The starting design was an antibody Fv modelled against a RelE/ParE family toxin from a type II toxin-antitoxin system of Chroococcales.

Target sequence: MTYKVRLTAKANKVYSEADPILKKKIAKCLKLLQETPKNYPQIKALKGEFAGKYRFRVGDYRVIYTVDDSQSQVIVLLIEHRNQAYRQ

Starting Fv: VH: EVQLVESGGGLVQPGGSLRLSCAASGFTVSSYEMHWVRQAPGKGLEWVAYIEPGDSAISYADSVKGRFTISADTSKNTAYLQMNSLRAEDTAVYYCARANYYSSPDDPLLEGEYLAYWGQGTLVTVSS VL: DIQMTQSPSSLSASVGDRVTITCRASQSINTLLAWYQQKPGKAPKLLIYSASSLQSGVPSRFSGSRSGTDFTLTISSLQPEDFATYYCQQSWSNQWTFGQGTKVEIK

Backbone model:
């Protein structure tokens, strides 16, 4: 089963501005989400106020997304750095 | 220097509750996965739960799901394990541990984890 | 649910012996396997991560290897301080599991 992966404008900005090493890793993540958006070691289903979302860990970054199985669609909502500094 | 210090263990009757604390120093708990691992007397290691406070990512072993709650207070740099409806089989030394991430040399996208730092443990005894 | 099966459950060996401990995963976990040493009354200590990577400060007599879902911890020349119980652990799934342990005793 293959999913269409789409990015929000905010997520796409982070992806497009990423340095080459991070950009390559995010590209591989996006490709993997087309095939297995729920089952990979770096994937965790989120809880609490983020219930219904998933996160894929890419080094110090998190790719946060939703999966719509009925439409075979993944929407990448955010790509954020995980440390305390990114919380402003 | 990374240090983890558990506290809150003790003797409790079946059906009772305890809250374990894991005070961390040398790092910020919000930036790492924090784990609880327990070991019953004379038995092997059993993973209990983890939390990654920044992502609200939480998981539990089936044996404790619904009875135990892992949490963190980032202002105190401390992780907690609230244990309710305790049973005799919950008797164990409870270790707090911090996971580190690593990239696979064969596939840099594939990332694993290991428990690099452990506390010395706190004993919980559930007995009539 | 990923089961980790260690073999043997216990062994006795002499100082200087080569000791081999195996751990088998019930499904593919790629290289996401760690080995820990635990001495009585002490917290576990990480030895090997990523199946074969030696943790800093761990003696070079310890090594790890992988063949498919079979993982091996080797102690090339057993020392008196290597009396301990050894555990493997997988981090592939969100529910981590340890092997049941292998107790190493010196004759």
């Amino acid at each position: 089963m293959t999913y269409k992966v789409r990015l929000t404008a905010k997520a796409n900005k982070v992806y497009s501005e990423a340095d080459p090493i991070l950009k390559k890793k995010i590209a591989k993540c996006l490709k993997l989400l087309q095939e297995t958006p729920k089952n990979y070691p770096q994937i965790k289903a989120l809880k609490g106020e983020f219930a219904g979302k998933y996160r894929f860990r890419v080094g110090d970054y998190r790719v946060i997304y939703t999966v719509d199985d009925s439409q075979s669609q993944v929407i990448v909502l955010l790509i954020e750095h995980r440390n305390q500094a990114y919380r402003q | 220097e990374v240090q983890l210090v558990e506290s809150g263990g003790g003797l409790v009757q079946p059906g009772g509750s305890l809250r374990l604390s894991c005070a961390a120093s040398g790092f910020t708990v919000s930036s790492y996965e924090m784990h609880w691992v327990r070991q019953a007397p004379g038995k092997g290691l059993e993973w209990v739960a983890y939390i990654e406070p920044g992502d609200s990512a939480i998981s539990y072993a089936d044996s404790v799901k619904g009875r135990f709650t892992i949490s963190a207070d980032t202002s105190k740099n401390t992780a907690y394990l609230q244990m309710n409806s305790l049973r005799a089989e919950d008797t164990a030394v409870y270790y707090c541990a911090r996971a580190n991430y690593y990239s696979s040399p064969d596939d840099p996208l594939l990332e694993g984890e290991y428990l690099a730092y452990w506390g010395q443990g706190t004993l919980v005894t559930v007995s009539s | 649910d990923i089961q980790m099966t260690q073999s043997p459950s216990s062994l006795s060996a002499s100082v200087g012996d080569r000791v081999t401990i195996t751990c088998r995963a019930s499904q593919s976990i790629n290289t996401l396997l760690a080995w820990y040493q635990q001495k009585p009354g002490k917290a576990p200590k990480l030895l090997i991560y990523s199946a074969s990577s030696l943790q800093s400060g761990v003696p070079s007599r310890f090594s790890g290897s992988r063949s498919g879902t079979d993982f091996t911890l080797t102690i090339s020349s057993l020392q008196p301080e290597d009396f301990a119980t050894y555990y493997c652990q997988q981090s592939w799934s969100n529910q981590w599991t340890f092997g049941q342990g292998t107790k190493v005793e010196i004759k």

Every structure and binding outcome here was computed, and none was measured. Binder residues carry HC (heavy chain) or LC (light chain), and residues without a prefix belong to the target. Numbering runs sequentially along each chain and follows no antibody scheme.

The Fv sat on a strongly basic surface. HC E33 in CDR-H1 paired with K44, while HC E52 and HC D55 in CDR-H2 formed salt bridges with R55 and R62. CDR-H3 reached across R57, Q42 and Y40 to the helix bearing K28. LC L32 and LC W92 rested against P41.

## Round 1: HC E111->N

HC E111, in CDR-H3, lay against Q42 and R57, forming a salt bridge with R57 and a hydrogen bond to the G59 backbone. With asparagine there, the design was inferior by the score.

No reliable binding pose emerged. Asparagine is shorter and uncharged, so the likely cost was the ion pair with R57 and the reach to G59.

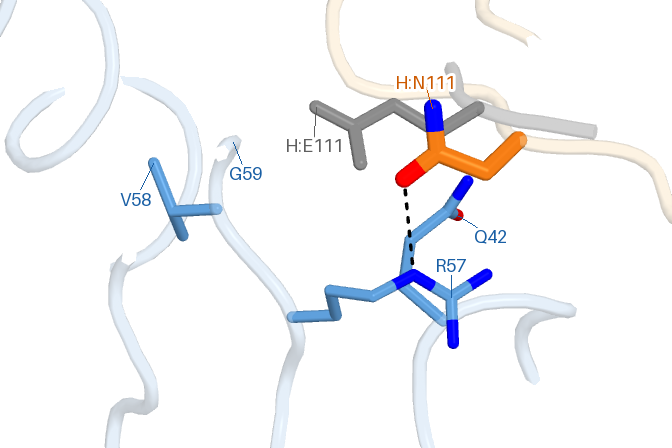
HC E111->N near target Q42, R57 and G59, with the old side chain gray, the new one orange and target residues blue. Throughout, dashed lines are the polar contacts of just the one model drawn; the discussion ignores those that don't recur across predictions.

## Round 2: HC E33->D

The CDR-H1 glutamate HC E33 made a salt bridge with K44. Shortening it to aspartate was predicted to be very harmful.

The model could not place the Fv with confidence. Since the charge was unchanged, the position of the carboxylate probably mattered in this parent sequence.

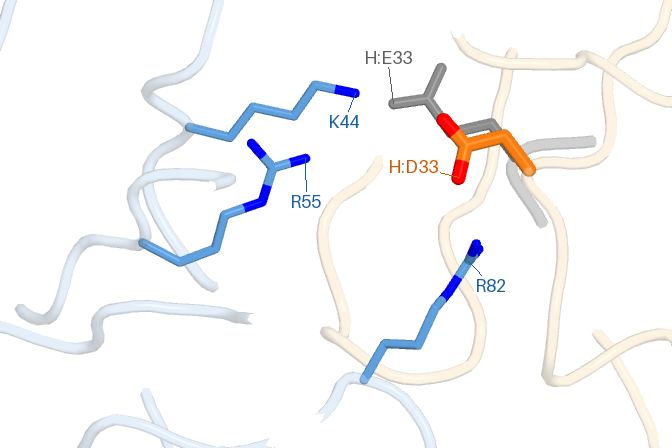
HC E33->D with target K44, R55 and R82.

## Round 3: HC S56->Y/L110->N

HC S56 in CDR-H2 shared a backbone-to-backbone hydrogen bond with K47, and HC L110 in CDR-H3 leaned on Y40 and P41. Predicted affinity decreased when both were replaced.

The pose became uncertain. An amide would plausibly cover those two rings less well than leucine, but this round alone could not separate the substitutions.

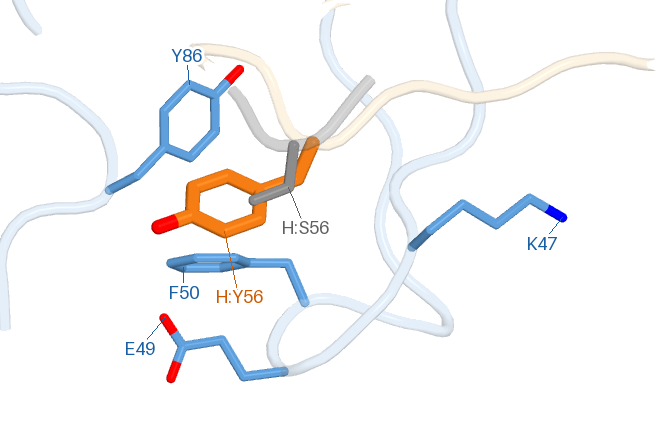
HC S56->Y with target K47, E49, F50 and Y86.

## Round 4: HC P53->A

HC P53 sat in CDR-H2 without any lasting contact with the target. The alanine variant was superior by the score and became the parent sequence.

Alanine made no steady contact either, and HC D55 stopped packing against R62, so the contacts did not explain the gain. Removing proline may have let the loop settle more comfortably.

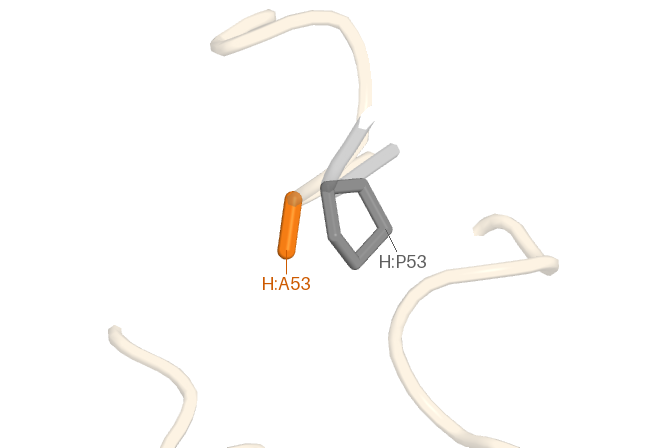
HC P53->A, with no target residue close enough to be drawn.

## Round 5: HC L109->P

In CDR-H3, HC L109 touched K25 and K28 on the target helix, and its backbone hydrogen-bonded to Q42. The modelled interface deteriorated with proline, and the parent sequence was retained.

Proline kept the Q42 bond and the K28 contact but lost K25. Its compact ring presumably covered too little of the helix.

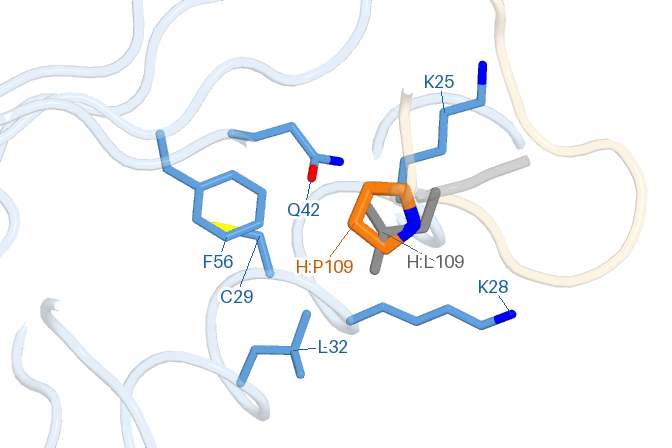
HC L109->P with target K25, K28, Q42 and F56.

## Round 6: HC P108->Y/LC W92->M

HC P108 in CDR-H3 only grazed K25, whereas LC W92 in CDR-L3 lay against Y40 and P41. Together the substitutions made the design far inferior by the score.

There was no dependable pose to inspect. Losing the broad tryptophan ring could have been responsible, as could reshaping CDR-H3 by removing a proline.

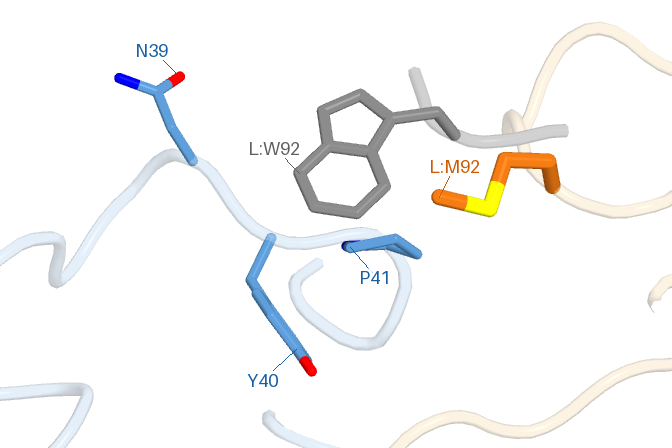
LC W92->M with target N39, Y40 and P41.

## Round 7: HC S31->A

HC S31, in CDR-H1, hydrogen-bonded to R82 through its backbone. Alanine was predicted to be harmless but offered no advantage, so serine stayed.

The bond to R82 survived, as expected for a contact that does not use the hydroxyl.

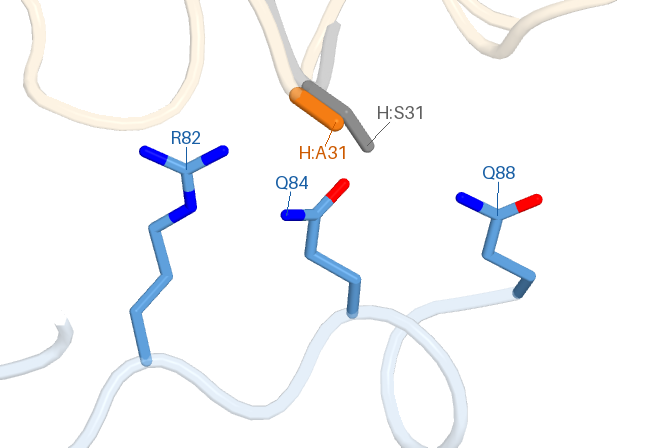
HC S31->A with target R82, Q84 and Q88.

## Round 8: HC A57->N

The methyl group of HC A57 in CDR-H2 rested against K44. Predicted affinity decreased sharply with asparagine.

The Fv no longer had a well-defined pose. Much of a lysine side chain is hydrocarbon, and a polar amide may have been a poor partner at such close quarters.

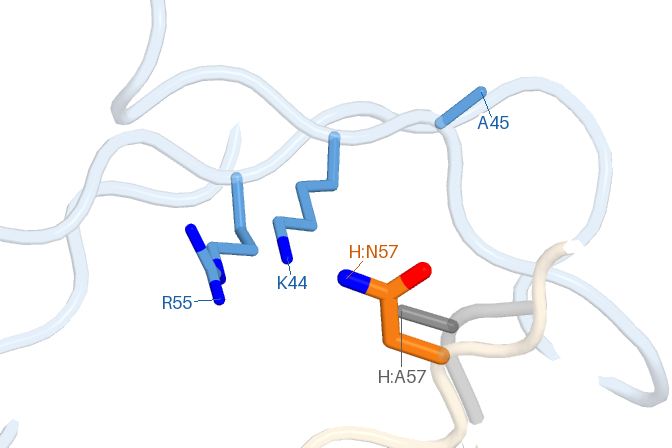
HC A57->N with target K44, A45 and R55.

## Round 9: HC E113->D

HC E113 in CDR-H3 made only glancing contact with K44 and R57. Aspartate was predicted to be helpful and was carried forward.

HC D113 formed a salt bridge with R57, suggesting that the shorter side chain placed its charge better. HC S31 also gained a hydrogen bond to N83, HC E33 a salt bridge with R55, and HC Y101 contact with G59, while LC W92 lost Y40. The same shortening had been costly at HC E33, so the preferred length seemed to depend on local geometry.

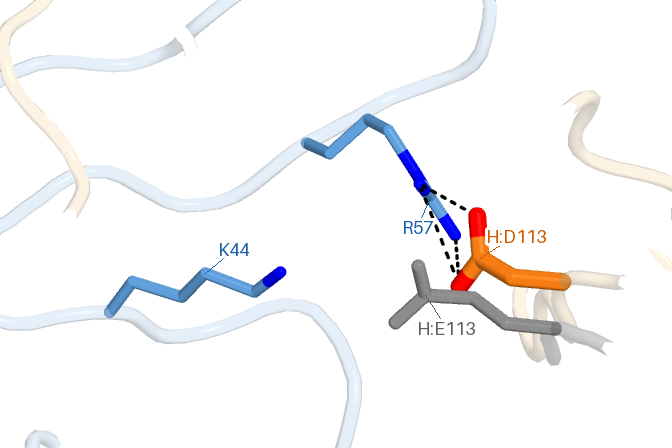
HC E113->D with target K44 and R57.

## Round 10: HC Y32->G

The ring of HC Y32 in CDR-H1 lay against R82. Against the parent sequence, glycine was inferior by the score and was not kept.

It made no steady contact, and hydrogen bonds vanished from HC S31 to N83, HC Y101 to D60 and HC E111 to Q42. The tyrosine may therefore have supported neighbouring loops as well as touching the arginine.

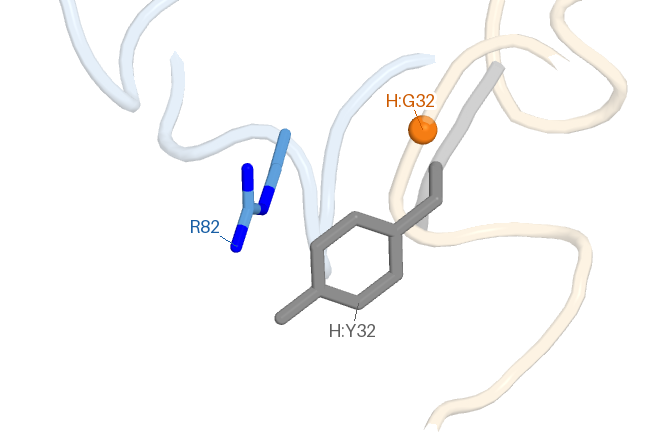
HC Y32->G with target R82.

## Round 11: HC L109->F

By now HC L109 contacted K28, C29 and F56, with its backbone still bonded to Q42. With phenylalanine the modelled interface improved, giving a new parent sequence.

The ring kept all those contacts and added K25, L32 and Y40. It apparently filled a largely hydrophobic recess between helix and strand. The order of proline, leucine and phenylalanine suggested that greater nonpolar coverage paid here.

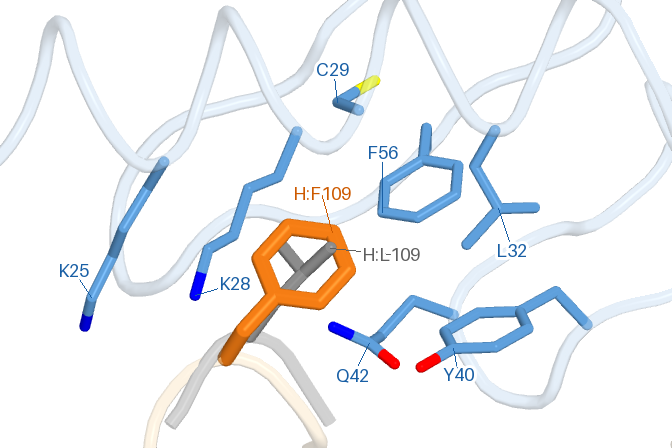
HC L109->F with target K25, K28, C29, L32, Y40 and F56.

## Round 12: HC S56->Y/A57->V

In CDR-H2, HC S56 touched K47 and shared a backbone hydrogen bond with it, while HC A57 rested on K44. Predicted affinity increased, and both substitutions joined the parent sequence.

HC Y56 preserved the backbone bond, hydrogen-bonded to E49 and spread over E49, F50 and Y86. HC V57 maintained a nonpolar contact with K44. That lysine gained a hydrogen bond from LC N94 but lost its packing with HC Y50 and its salt bridge with HC E33, which was evidently dispensable here.

The added aromatic contact is an appealing explanation, although neither substitution was tested alone. Tolerance of tyrosine also pointed toward HC L110->N as the problem in round 3, albeit in a different background.

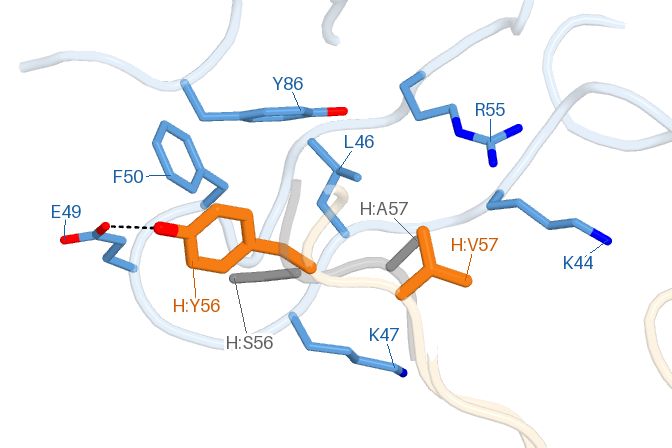
HC S56->Y/A57->V with target K44, K47, E49, F50 and Y86.

## Round 13: HC Y56->F

HC Y56 bonded to the K47 backbone and to E49, and lay against E49, F50 and Y86. Removing its hydroxyl left predicted affinity essentially unchanged, and tyrosine was retained.

Phenylalanine lost E49 but held the other contacts. The ring thus seemed to matter more than the hydrogen bond to E49.

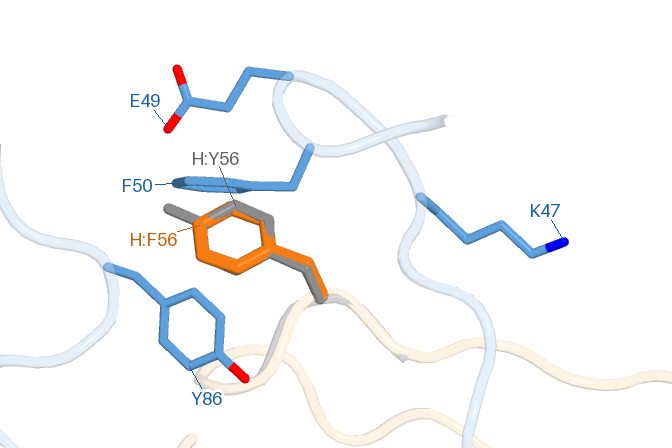
HC Y56->F with target K47, E49, F50 and Y86.

## Round 14: HC D55->Y/Y56->L

HC D55 formed salt bridges with R55 and R62 and packed against R62 and Y86. Next to it, HC Y56 engaged K47, E49, F50 and Y86. This pair of CDR-H2 substitutions was predicted to be harmful and was dropped.

HC Y55 touched R62, I64 and A85 and hydrogen-bonded to E80, but could not replace the salt bridges. HC L56 kept K47 and F50 while losing E49 and Y86. Other contacts shifted too, including loss of the HC E52 salt bridge with R82. The missing charge, the missing ring at HC position 56, or both could have outweighed the new contacts.

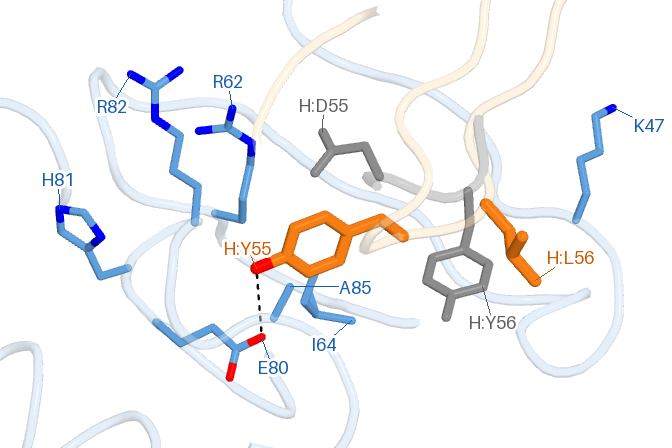
HC D55->Y/Y56->L with target K47, R62, I64, E80 and A85.

## Round 15: HC L110->K

HC L110 in CDR-H3 lay against Y40. Lysine caused the modelled interface to deteriorate severely, so leucine remained.

HC K110 found no steady partner. HC F109 lost K25 and C29, and HC E52 lost its salt bridge with R82. New contacts from HC S104 to K25 and HC P108 to K28 did not compensate. A positive charge was probably unwelcome near this basic surface, and the nonpolar contact with Y40 was gone as well.

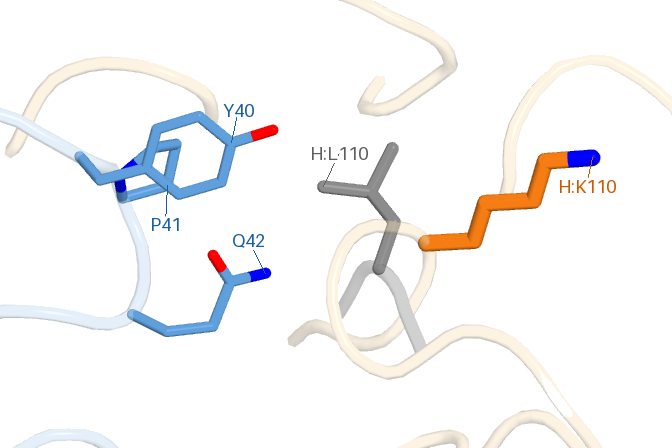
HC L110->K with target Y40, P41 and Q42.

## The final design and what the predictions favor

The best design came from round 12 and carried HC P53->A/S56->Y/A57->V/L109->F/E113->D. It was far superior to the start by the score, with a confidently modelled interface.

Final Fv: VH: EVQLVESGGGLVQPGGSLRLSCAASGFTVSSYEMHWVRQAPGKGLEWVAYIEAGDYVISYADSVKGRFTISADTSKNTAYLQMNSLRAEDTAVYYCARANYYSSPDDPFLEGDYLAYWGQGTLVTVSS VL: DIQMTQSPSSLSASVGDRVTITCRASQSINTLLAWYQQKPGKAPKLLIYSASSLQSGVPSRFSGSRSGTDFTLTISSLQPEDFATYYCQQSWSNQWTFGQGTKVEIK

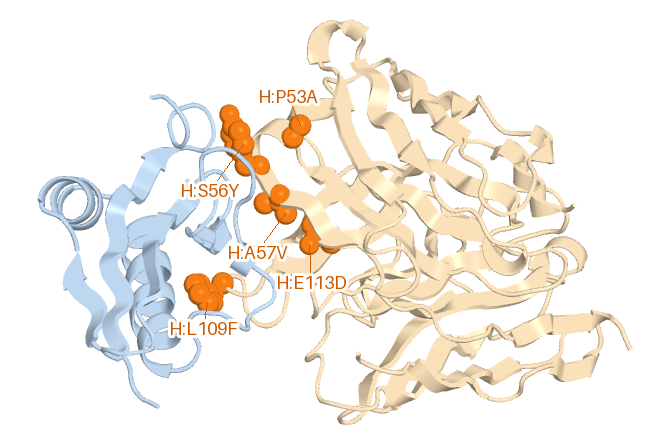
The final complex, with the target pale blue, the binder pale orange and side chains that differ from the start as orange spheres.

The predictions favor well-placed carboxylates facing the target's arginines: HC E52 and HC D55 for R55, R62 and R82, and HC E111 and HC D113 for R57. Length matters along with charge, with glutamate preferred at HC 33 and aspartate at HC 113.

Around those charges, they favor nonpolar coverage: phenylalanine at HC 109 for the recess by C29, L32 and F56, either tyrosine or phenylalanine at HC 56 for F50 and Y86, and leucine at HC 110 for Y40. Alanine or valine suits HC 57 beside K44, and alanine is preferred to proline at HC 53. HC Y32 is worth keeping, as is LC W92 on weaker evidence, along with the backbone bonds to Q42, K47 and R82.

They argue against neutralizing the acids that face arginines, stripping bulk from HC 32 or HC 109, and putting an amide at HC 57 or a positive charge at HC 110.